Side-chain swaps in a minibinder against a DUF559 domain

The target was a DUF559 domain-containing protein from the Microgenomates group, possibly a single domain of it: MRRRLVFNAPPLKNRRKQLRNRATEAERILWSCLKNNKLGYKFIRQYSVEGYVVDFYCPDKRLAVELDGEQHKSNVEYDEYRTKLLNAWGVKVIRFWNQEVKEKLTKVLHQIELTLPALP

The starting design was a 70-residue minibinder: QKMTELELVLEYIEFRLKNENKPPEEVYEEFKKKFGPDGNAELAYKLFRRPTKKNLKELKREFEEEIKKQ

Modelled complex:
């Protein structure tokens, strides 16, 4: 047993690594679909809006897209407050679970497209 | 055999690249004949109607990398 050296013991460390990898995977997958104006609008990764960093941001539509992991479930009140502040600044926020991006990618993209009007 | 969403989108992109000289609607109809109708494949077709060949090749490479990491 590695109790005294169990800071980041292999089972817990692997679980934390798996959670980080899945979040990074979801971000990479969605970014691959958004970058280079693939949906007709420019998106910026990790954009700062009034001191809050959003995962993806479309300046022309003032649209923030946020990806949430299991850790997000324990911070619901903070995320609601954050969304209200962003809305007060005229930023629309839509959210998806990391699992949704991997398992329901086309539906995620469709919902994003519905918030973007037809190409100019 | 059920493909994941990522695999399905990749199959469609690869099919588009092999048929780049045809209209996207015609390519999608051929895709449906080969892989069967699928609502998610139809959404992928609608979402990626106008990407350049460069964008499709980039997306293919990136999706291949993500699938290998699984």
């Amino acid at each position: 047993m590695r109790r005294r050296l169990v800071f980041n013991a292999p089972p817990l460390k692997n679980r934390r690594k798996q959670l980080r990898n899945r979040a990074t995977e979801a971000e990479r997958i969605l970014w691959s679909c958004l970058k280079n104006n693939k949906l007709g609008y420019k998106f910026i990764r990790q954009y700062s809006v009034e001191g809050y960093v959003v995962d993806f941001y479309c300046p022309d539509k003032r649209l923030a897209v946020e990806l949430d992991g299991e850790q997000h479930k324990s911070n619901v009140e903070y995320d609601e407050y954050r969304t209200k502040l962003l809305n007060a600044w005229g930023v629309k926020v839509i959210r998806f679970w990391n699992q949704e991006v991997k398992e329901k990618l086309t539906k995620v993209l469709h919902q994003i497209e519905l918030t973007l009007p037809a190409l100019p | 055999q059920k493909m994941t969403e990522l695999e399905l989108v990749l199959e469609y992109i690869e099919f588009r690249l092999k048929n780049e000289n045809k209209p996207p609607e015609e390519v999608y109809e051929e895709f449906k004949k080969k892989f069967g109708p699928d609502g998610n494949a139809e959404l992928a077709y609608k979402l990626f109607r106008r990407p350049t060949k460069k964008n499709l090749k980039e997306l293919k490479r990136e999706f291949e990398e993500e699938i290998k990491k699984q």

The site spanned two target helices, one running through Glu25 to Cys33 and the other through Leu105 to Glu113, along with a loop bearing Lys35, Asn36 and Lys38. Binder helix 4 lay along the former helix and the loop, helix 3 faced the latter helix, and helix 1 reached toward both. Every structure and binding effect below was computed by a model, and none was measured.

Step 1. Three swaps were made together in the starting design: L47G, L59S and E66V. Leu47, in helix 3, had rested against target Leu109 and Glu113. In helix 4, Leu59 had covered target Ser32 and Cys33, while Glu66 had formed a salt bridge with Arg28, touched Ile29 and sat near the like-charged Glu25. Computed binding went down, and the starting design remained the running best. The model could not place the variant reliably. Losing two hydrophobic side chains and a charge pair probably cost too much, though no single swap could be blamed.

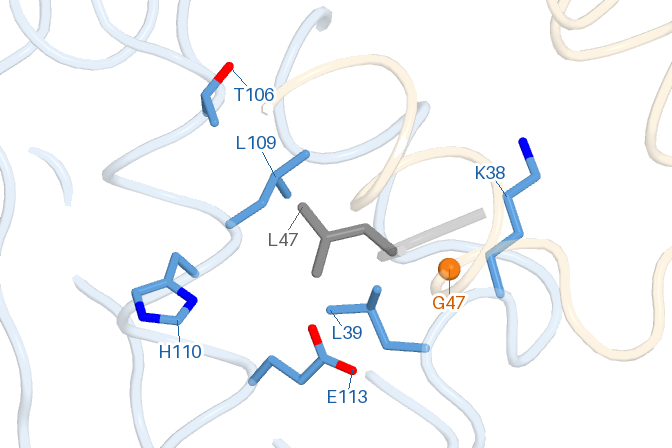
L47G near target Leu109 and Glu113, with the old side chain in gray, the new one in orange and target residues in blue. Here and below, any dashes link polar atoms that lie close in one sampled model; the text follows the consensus of the predictions, so the two can differ.

Step 2. V9Y, F48H and E58D came as a set. Val9, in helix 1, had only grazed target Leu105 and Thr106, and the loop residue Phe48 had lain on Leu109. Glu58, in helix 4, had paired with target Lys35 and Lys38 and hydrogen-bonded to Asn36. The variant was predicted to bind worse and was dropped. With no trustworthy binding mode to inspect, added bulk at 9, a more polar ring at 48 and shorter reach at 58 were all possible causes.

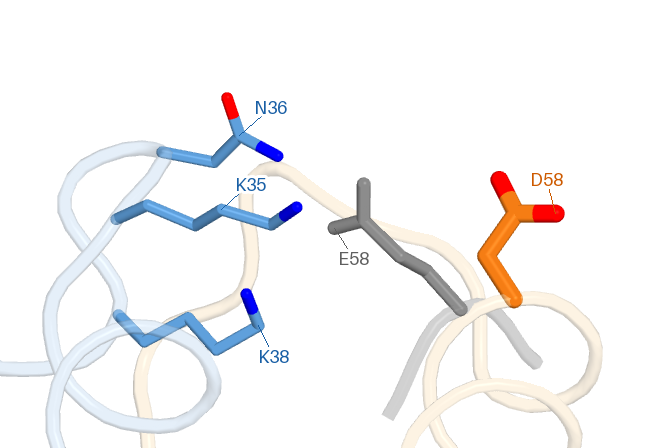
E58D beside target Lys35, Asn36 and Lys38, with the variant superimposed on the earlier design's pose.

Step 3. L59V was tried alone, changing the leucine that sat over target Ser32 and Cys33. The swap was predicted to be damaging, and again no dependable pose emerged. Valine is still hydrophobic, but it is shorter and branches next to the backbone, which suits a helix less well. Together with the serine in step 1, this suggested that the position needed leucine's reach.

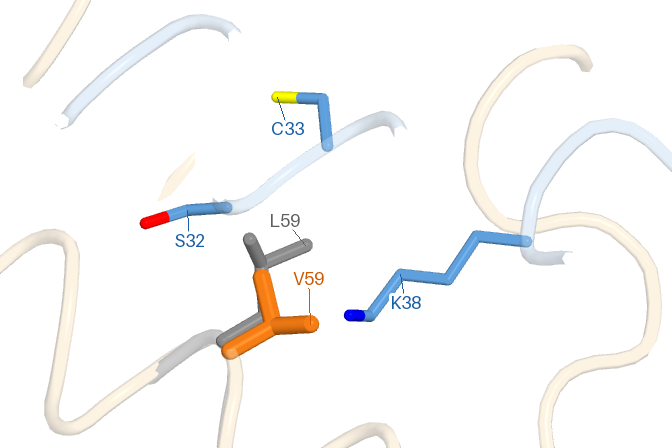
L59V near target Ser32, Cys33 and Lys38, with the variant overlaid on the earlier design's pose.

Step 4. K69R altered the far end of helix 4, where Lys69 had been close to target Arg28, a charge of the same sign. Computed binding went up sharply, and the variant became the running best. Arg69 was still near that positive charge but now also packed against Arg28. Arginine's flat guanidinium group spreads its charge and can lie against another arginine, so the gain plausibly came from added surface contact that outweighed the repulsion.

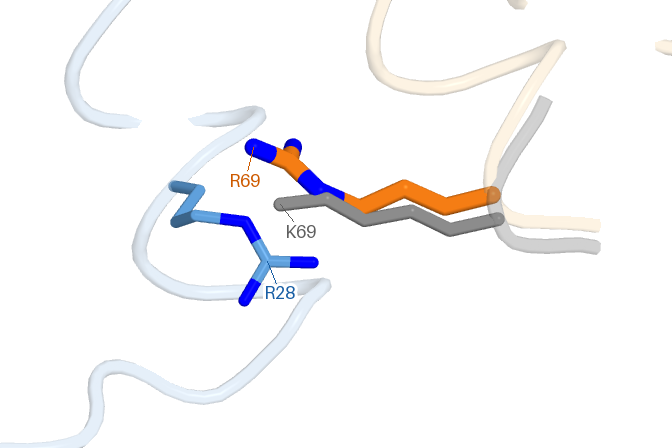
K69R next to target Arg28.

Step 5. E62D shortened an acid in helix 4 that had touched and hydrogen-bonded to target Ser32 and made a salt bridge with Lys35. This design was predicted to bind better and took over as the running best, with Arg69 retained. Asp62 kept the same interactions, while binder Glu58 lost its salt bridge to Lys35. The contacts did not explain the gain, although a shorter side chain may give up less freedom in making the same bonds.

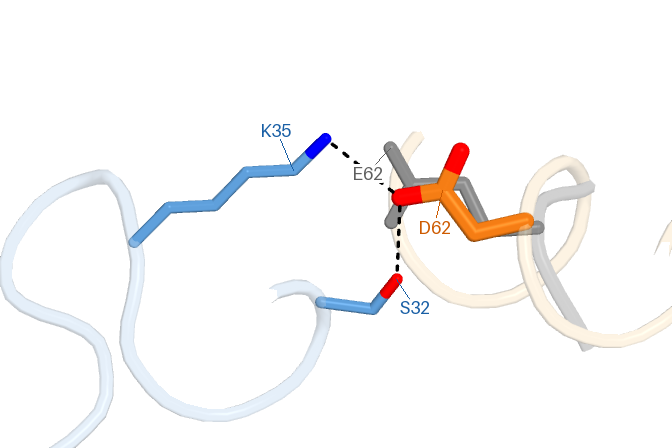
E62D with target Ser32 and Lys35.

Step 6. L47F put an aromatic ring in helix 3, where the leucine was by then touching target Thr106, Leu109 and Glu113. Computed binding fell, so leucine stayed. Phe47 kept Leu109 and Glu113 but exchanged Thr106 for His110. The wider, stiffer ring probably fitted this helix surface less closely. As glycine had also been part of a losing variant, a medium-sized side chain seemed best suited.

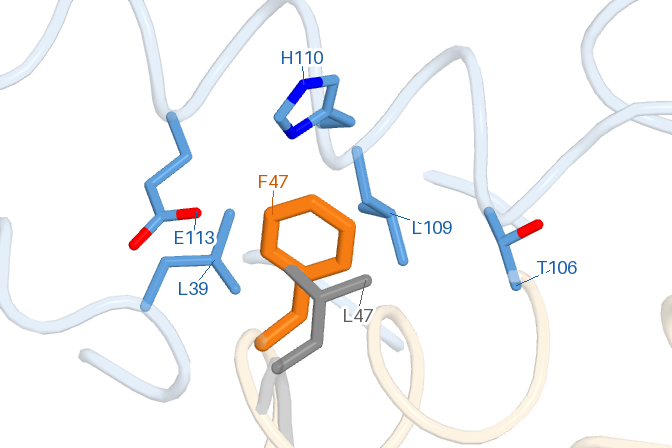
L47F among target Thr106, Leu109, His110 and Glu113.

Step 7. E58D was tested by itself. In the running best, Glu58 lay against target Lys35, hydrogen-bonded to Asn36 and formed a salt bridge with Lys38. The shortened variant was predicted to bind worse and was set aside. Asp58 merely brushed Asn36. Elsewhere, binder Leu59 picked up target Lys38, and binder Arg50 left target Leu119. Aspartate apparently reached the loop less easily, so the same shortening that had helped at 62 did not transfer to 58.

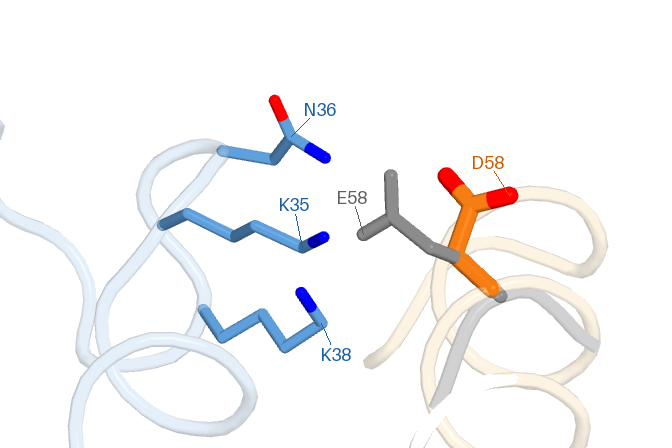
E58D facing target Lys35, Asn36 and Lys38.

Step 8. M3P, N55Q and E58D were combined. Met3, near the binder's N-terminus, had no lasting contact with the target. Asn55, in helix 4, had leaned on target Lys38, and Glu58 had engaged Lys35, Asn36 and Lys38. The combination was predicted to be damaging and was not kept. Pro3 made no steady contact, Gln55 added a hydrogen bond to the backbone of Asn36, and Asp58 this time bridged both lysines and bonded to Asn36. Binder Asn40 gained a hydrogen bond to target Thr106, while Arg50 again lost Leu119. These contacts did not account for the decline. Aspartate evidently could reach the loop, but perhaps only by shifting the binder unfavorably; Pro3 could also have contributed.

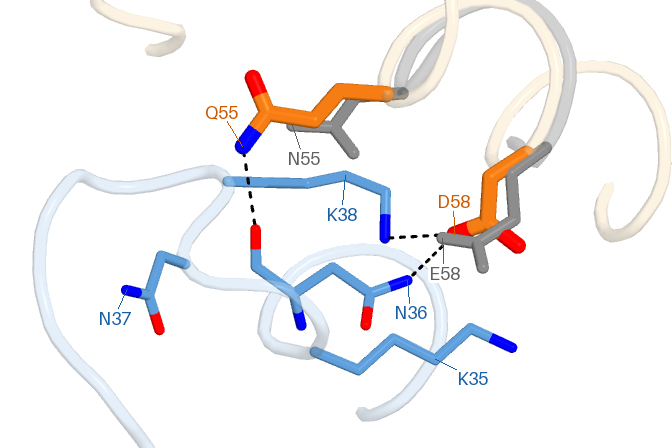
E58D and N55Q along target Lys35, Asn36, Asn37 and Lys38.

Step 9. E5W replaced a helix 1 glutamate that had packed against target Glu103 and Lys104 and hydrogen-bonded to Thr106, including its backbone. Computed binding dropped steeply, leaving the running best unchanged. The model found no convincing placement for the variant. Backbone NH groups at the start of a helix lack partners within it, and Glu5 had probably capped the target helix there. Tryptophan is bulky and cannot accept those hydrogen bonds.

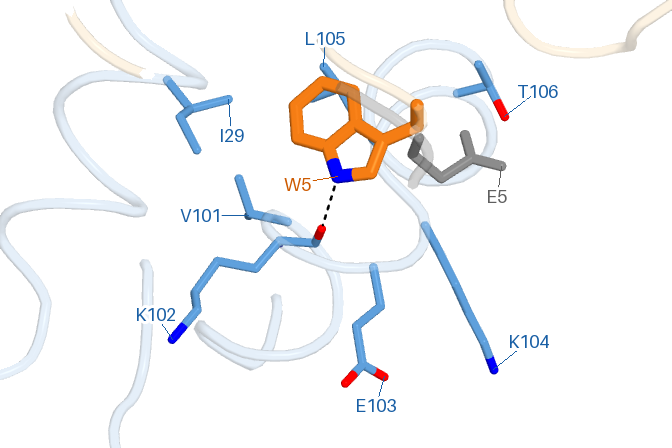
E5W near target Glu103, Lys104, Leu105 and Thr106.

Step 10. L6N changed the next residue in helix 1, a leucine resting on target Ile29. The design was predicted to bind far worse and was discarded. No reliable pose was obtained. A small polar amide is a poor partner for isoleucine, and the swap likely removed a well-fitted hydrophobic contact, possibly disturbing the binder's own packing too.

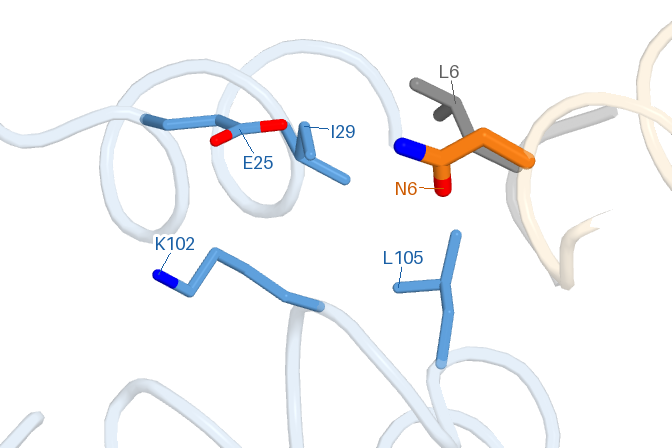
L6N near target Glu25, Ile29 and Leu105.

Step 11. E5I, R50F and F63Y were introduced at once. Glu5 had bonded to target Thr106, the loop residue Arg50 had touched Leu119, and Phe63, in helix 4, had packed against Cys33 and Leu105. Computed binding went down, and none of the swaps was carried forward. The binder moved to a different pose, with Ile5 on target Lys84 and Ala88, Phe50 on Tyr52 and Tyr78, and Tyr63 on Trp89. Losing the Glu5 hydrogen bonds would fit step 9, but a hydroxyl at the hydrophobic contact of 63, or a new exposed ring at 50, could also have driven the move.

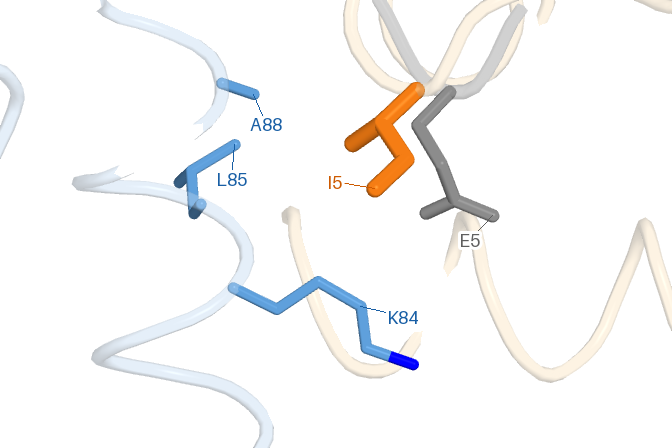
E5I with target Lys84, Leu85 and Ala88, shown with the earlier binder superimposed on the variant's pose.

Step 12. N40P, L43M and N55Q were made together. In helix 3, Asn40 had skimmed target Thr106 and Lys107, and Leu43 had packed on Thr106 and His110; Asn55 had rested on Lys38. The set was predicted to be advantageous, and all three swaps joined Arg69 and Asp62 in the running best. Pro40 only brushed Thr106, Met43 kept the leucine's partners, and Gln55 held Lys38 while hydrogen-bonding to the Asn36 backbone. Binder Phe48 moved from target Leu109 onto Lys38 and Leu39, while Glu5 lost Glu103 and Arg50 lost Leu119. Proline may have steadied the start of helix 3, and flexible methionine may have let the interface settle. Credit could not be divided, particularly as Gln55 had made the same bond in step 8 without a net gain.

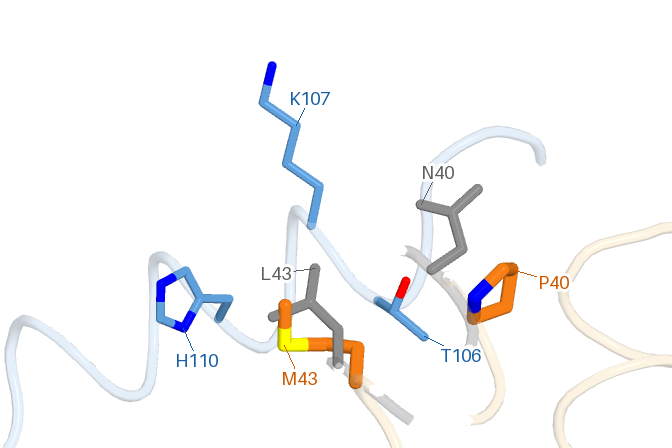
L43M and N40P beside target Thr106, Lys107 and His110.

Step 13. K46I changed a helix 3 lysine that had no steady contact with the target. Predicted binding was worse, and the lysine was kept. Ile46 barely reached target Glu113. Binder Phe63 gained Ser32, but Phe48 came off Lys38 and Leu39. Removing a positive charge near Glu113, or placing a beta-branched residue in the helix, may have shifted the nearby Phe48 loop.

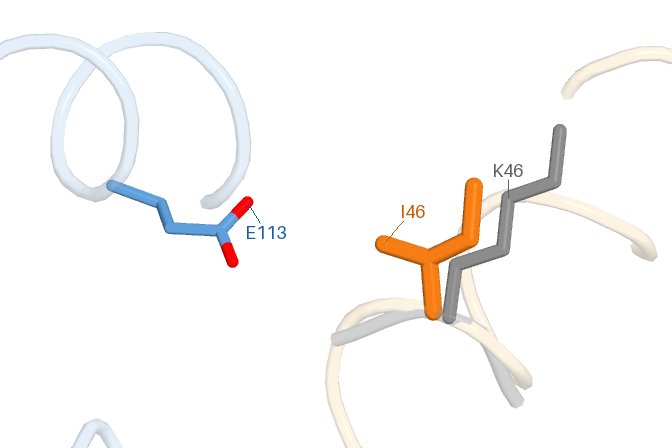
K46I near target Glu113.

Step 14. F48L replaced the ring that now lay on target Lys38 and Leu39. Computed binding went down by a large margin, so Phe48 stayed. Leu48 held no lasting contact with the target. The position appeared to need a large nonpolar ring to cover Leu39 and the hydrocarbon stem of Lys38, a reading also compatible with the histidine variant in step 2.

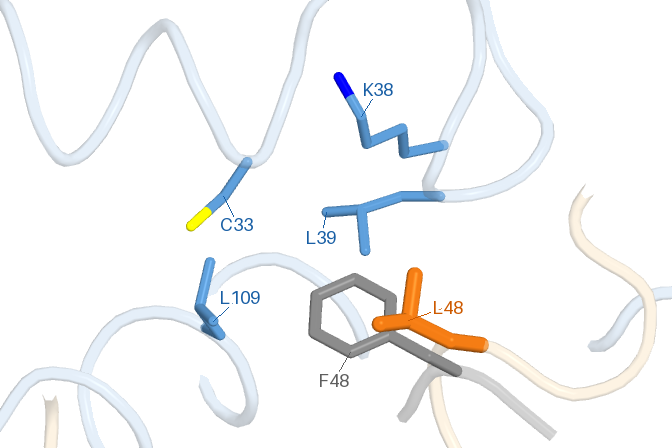
F48L near target Lys38, Leu39 and Leu109.

Step 15. L6F enlarged Leu6, which in the running best only lightly touched target Ile29 and Leu105. This swap was predicted to be severely damaging and was rejected. Phe6 did pack on Ile29, so the contacts alone did not explain the loss. Since asparagine had also fared badly, the position probably required leucine's shape as well as its hydrophobicity, perhaps for packing within the binder.

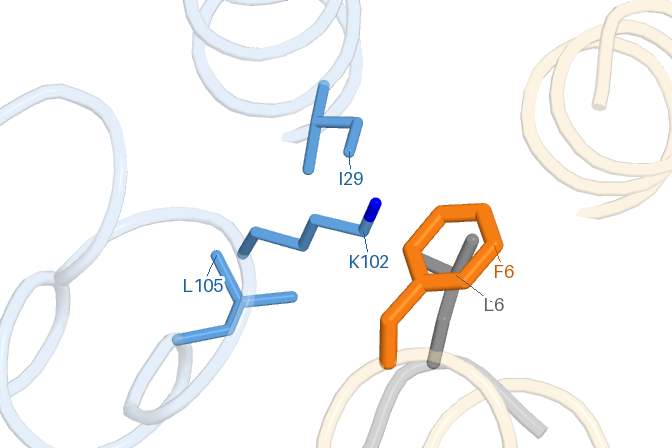
L6F near target Ile29, Lys102 and Leu105.

Step 16. F15M changed a helix 1 residue with no regular target contact. The variant was predicted to bind worse and was not adopted. Met15 also stayed clear of the target, yet binder Phe48 slid from Lys38 and Leu39 back to Leu109, Leu47 gained Thr106 and Phe63 gained Ser32. The effect was presumably indirect, with Phe15 helping to hold the binder's helices in register.

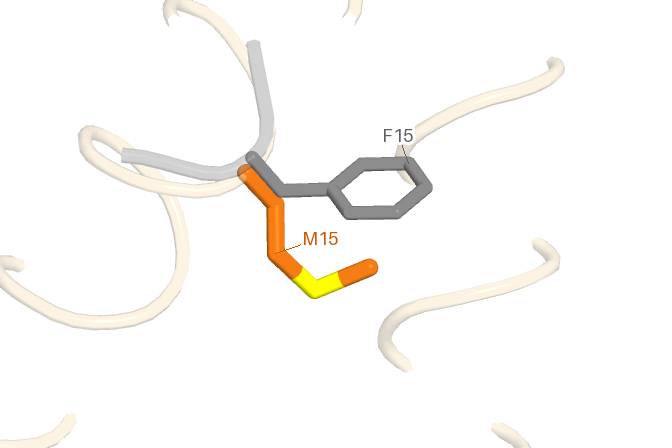
F15M, with no target residue close enough to be drawn.

The best design overall came from step 12 and carried N40P, L43M, N55Q, E62D and K69R. It had a confidently modelled interface and was predicted to bind far better than the start. Its sequence was: QKMTELELVLEYIEFRLKNENKPPEEVYEEFKKKFGPDGPAEMAYKLFRRPTKKQLKELKRDFEEEIKRQ

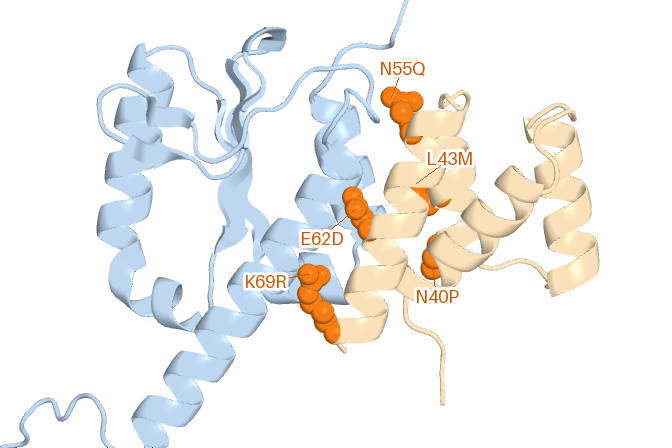
The final complex, with the target in pale blue, the binder in pale orange and side chains that differ from the start as orange spheres.

For this target, the predictions favored a hydrophobic center of closely matched size: binder Leu59 over target Ser32 and Cys33, Leu47 on Leu109, the ring of Phe48 on Lys38 and Leu39, and Leu6 near Ile29. Phe63 on Cys33 and Leu105 and Met43 on Thr106 and His110 completed it, though neither was tested alone. Around that center, they favored an acid at binder position 5 to cap the target helix at Leu105 and Thr106, a long glutamate at 58 for Asn36 and Lys38, a short aspartate at 62 for Ser32 and Lys35, and arginine at 69 against Arg28. The Glu66 salt bridge with Arg28 and the Gln55 bond to Asn36 were also present, with their separate worth unresolved. The predictions argued against hydrophobic replacements for Glu5, shrinking the side chains at 48, 58 or 59, aromatic rings at 6 or 47, and a polar residue at 6. They also cautioned against treating Phe15 and Lys46 as free to change merely because neither steadily touched the target.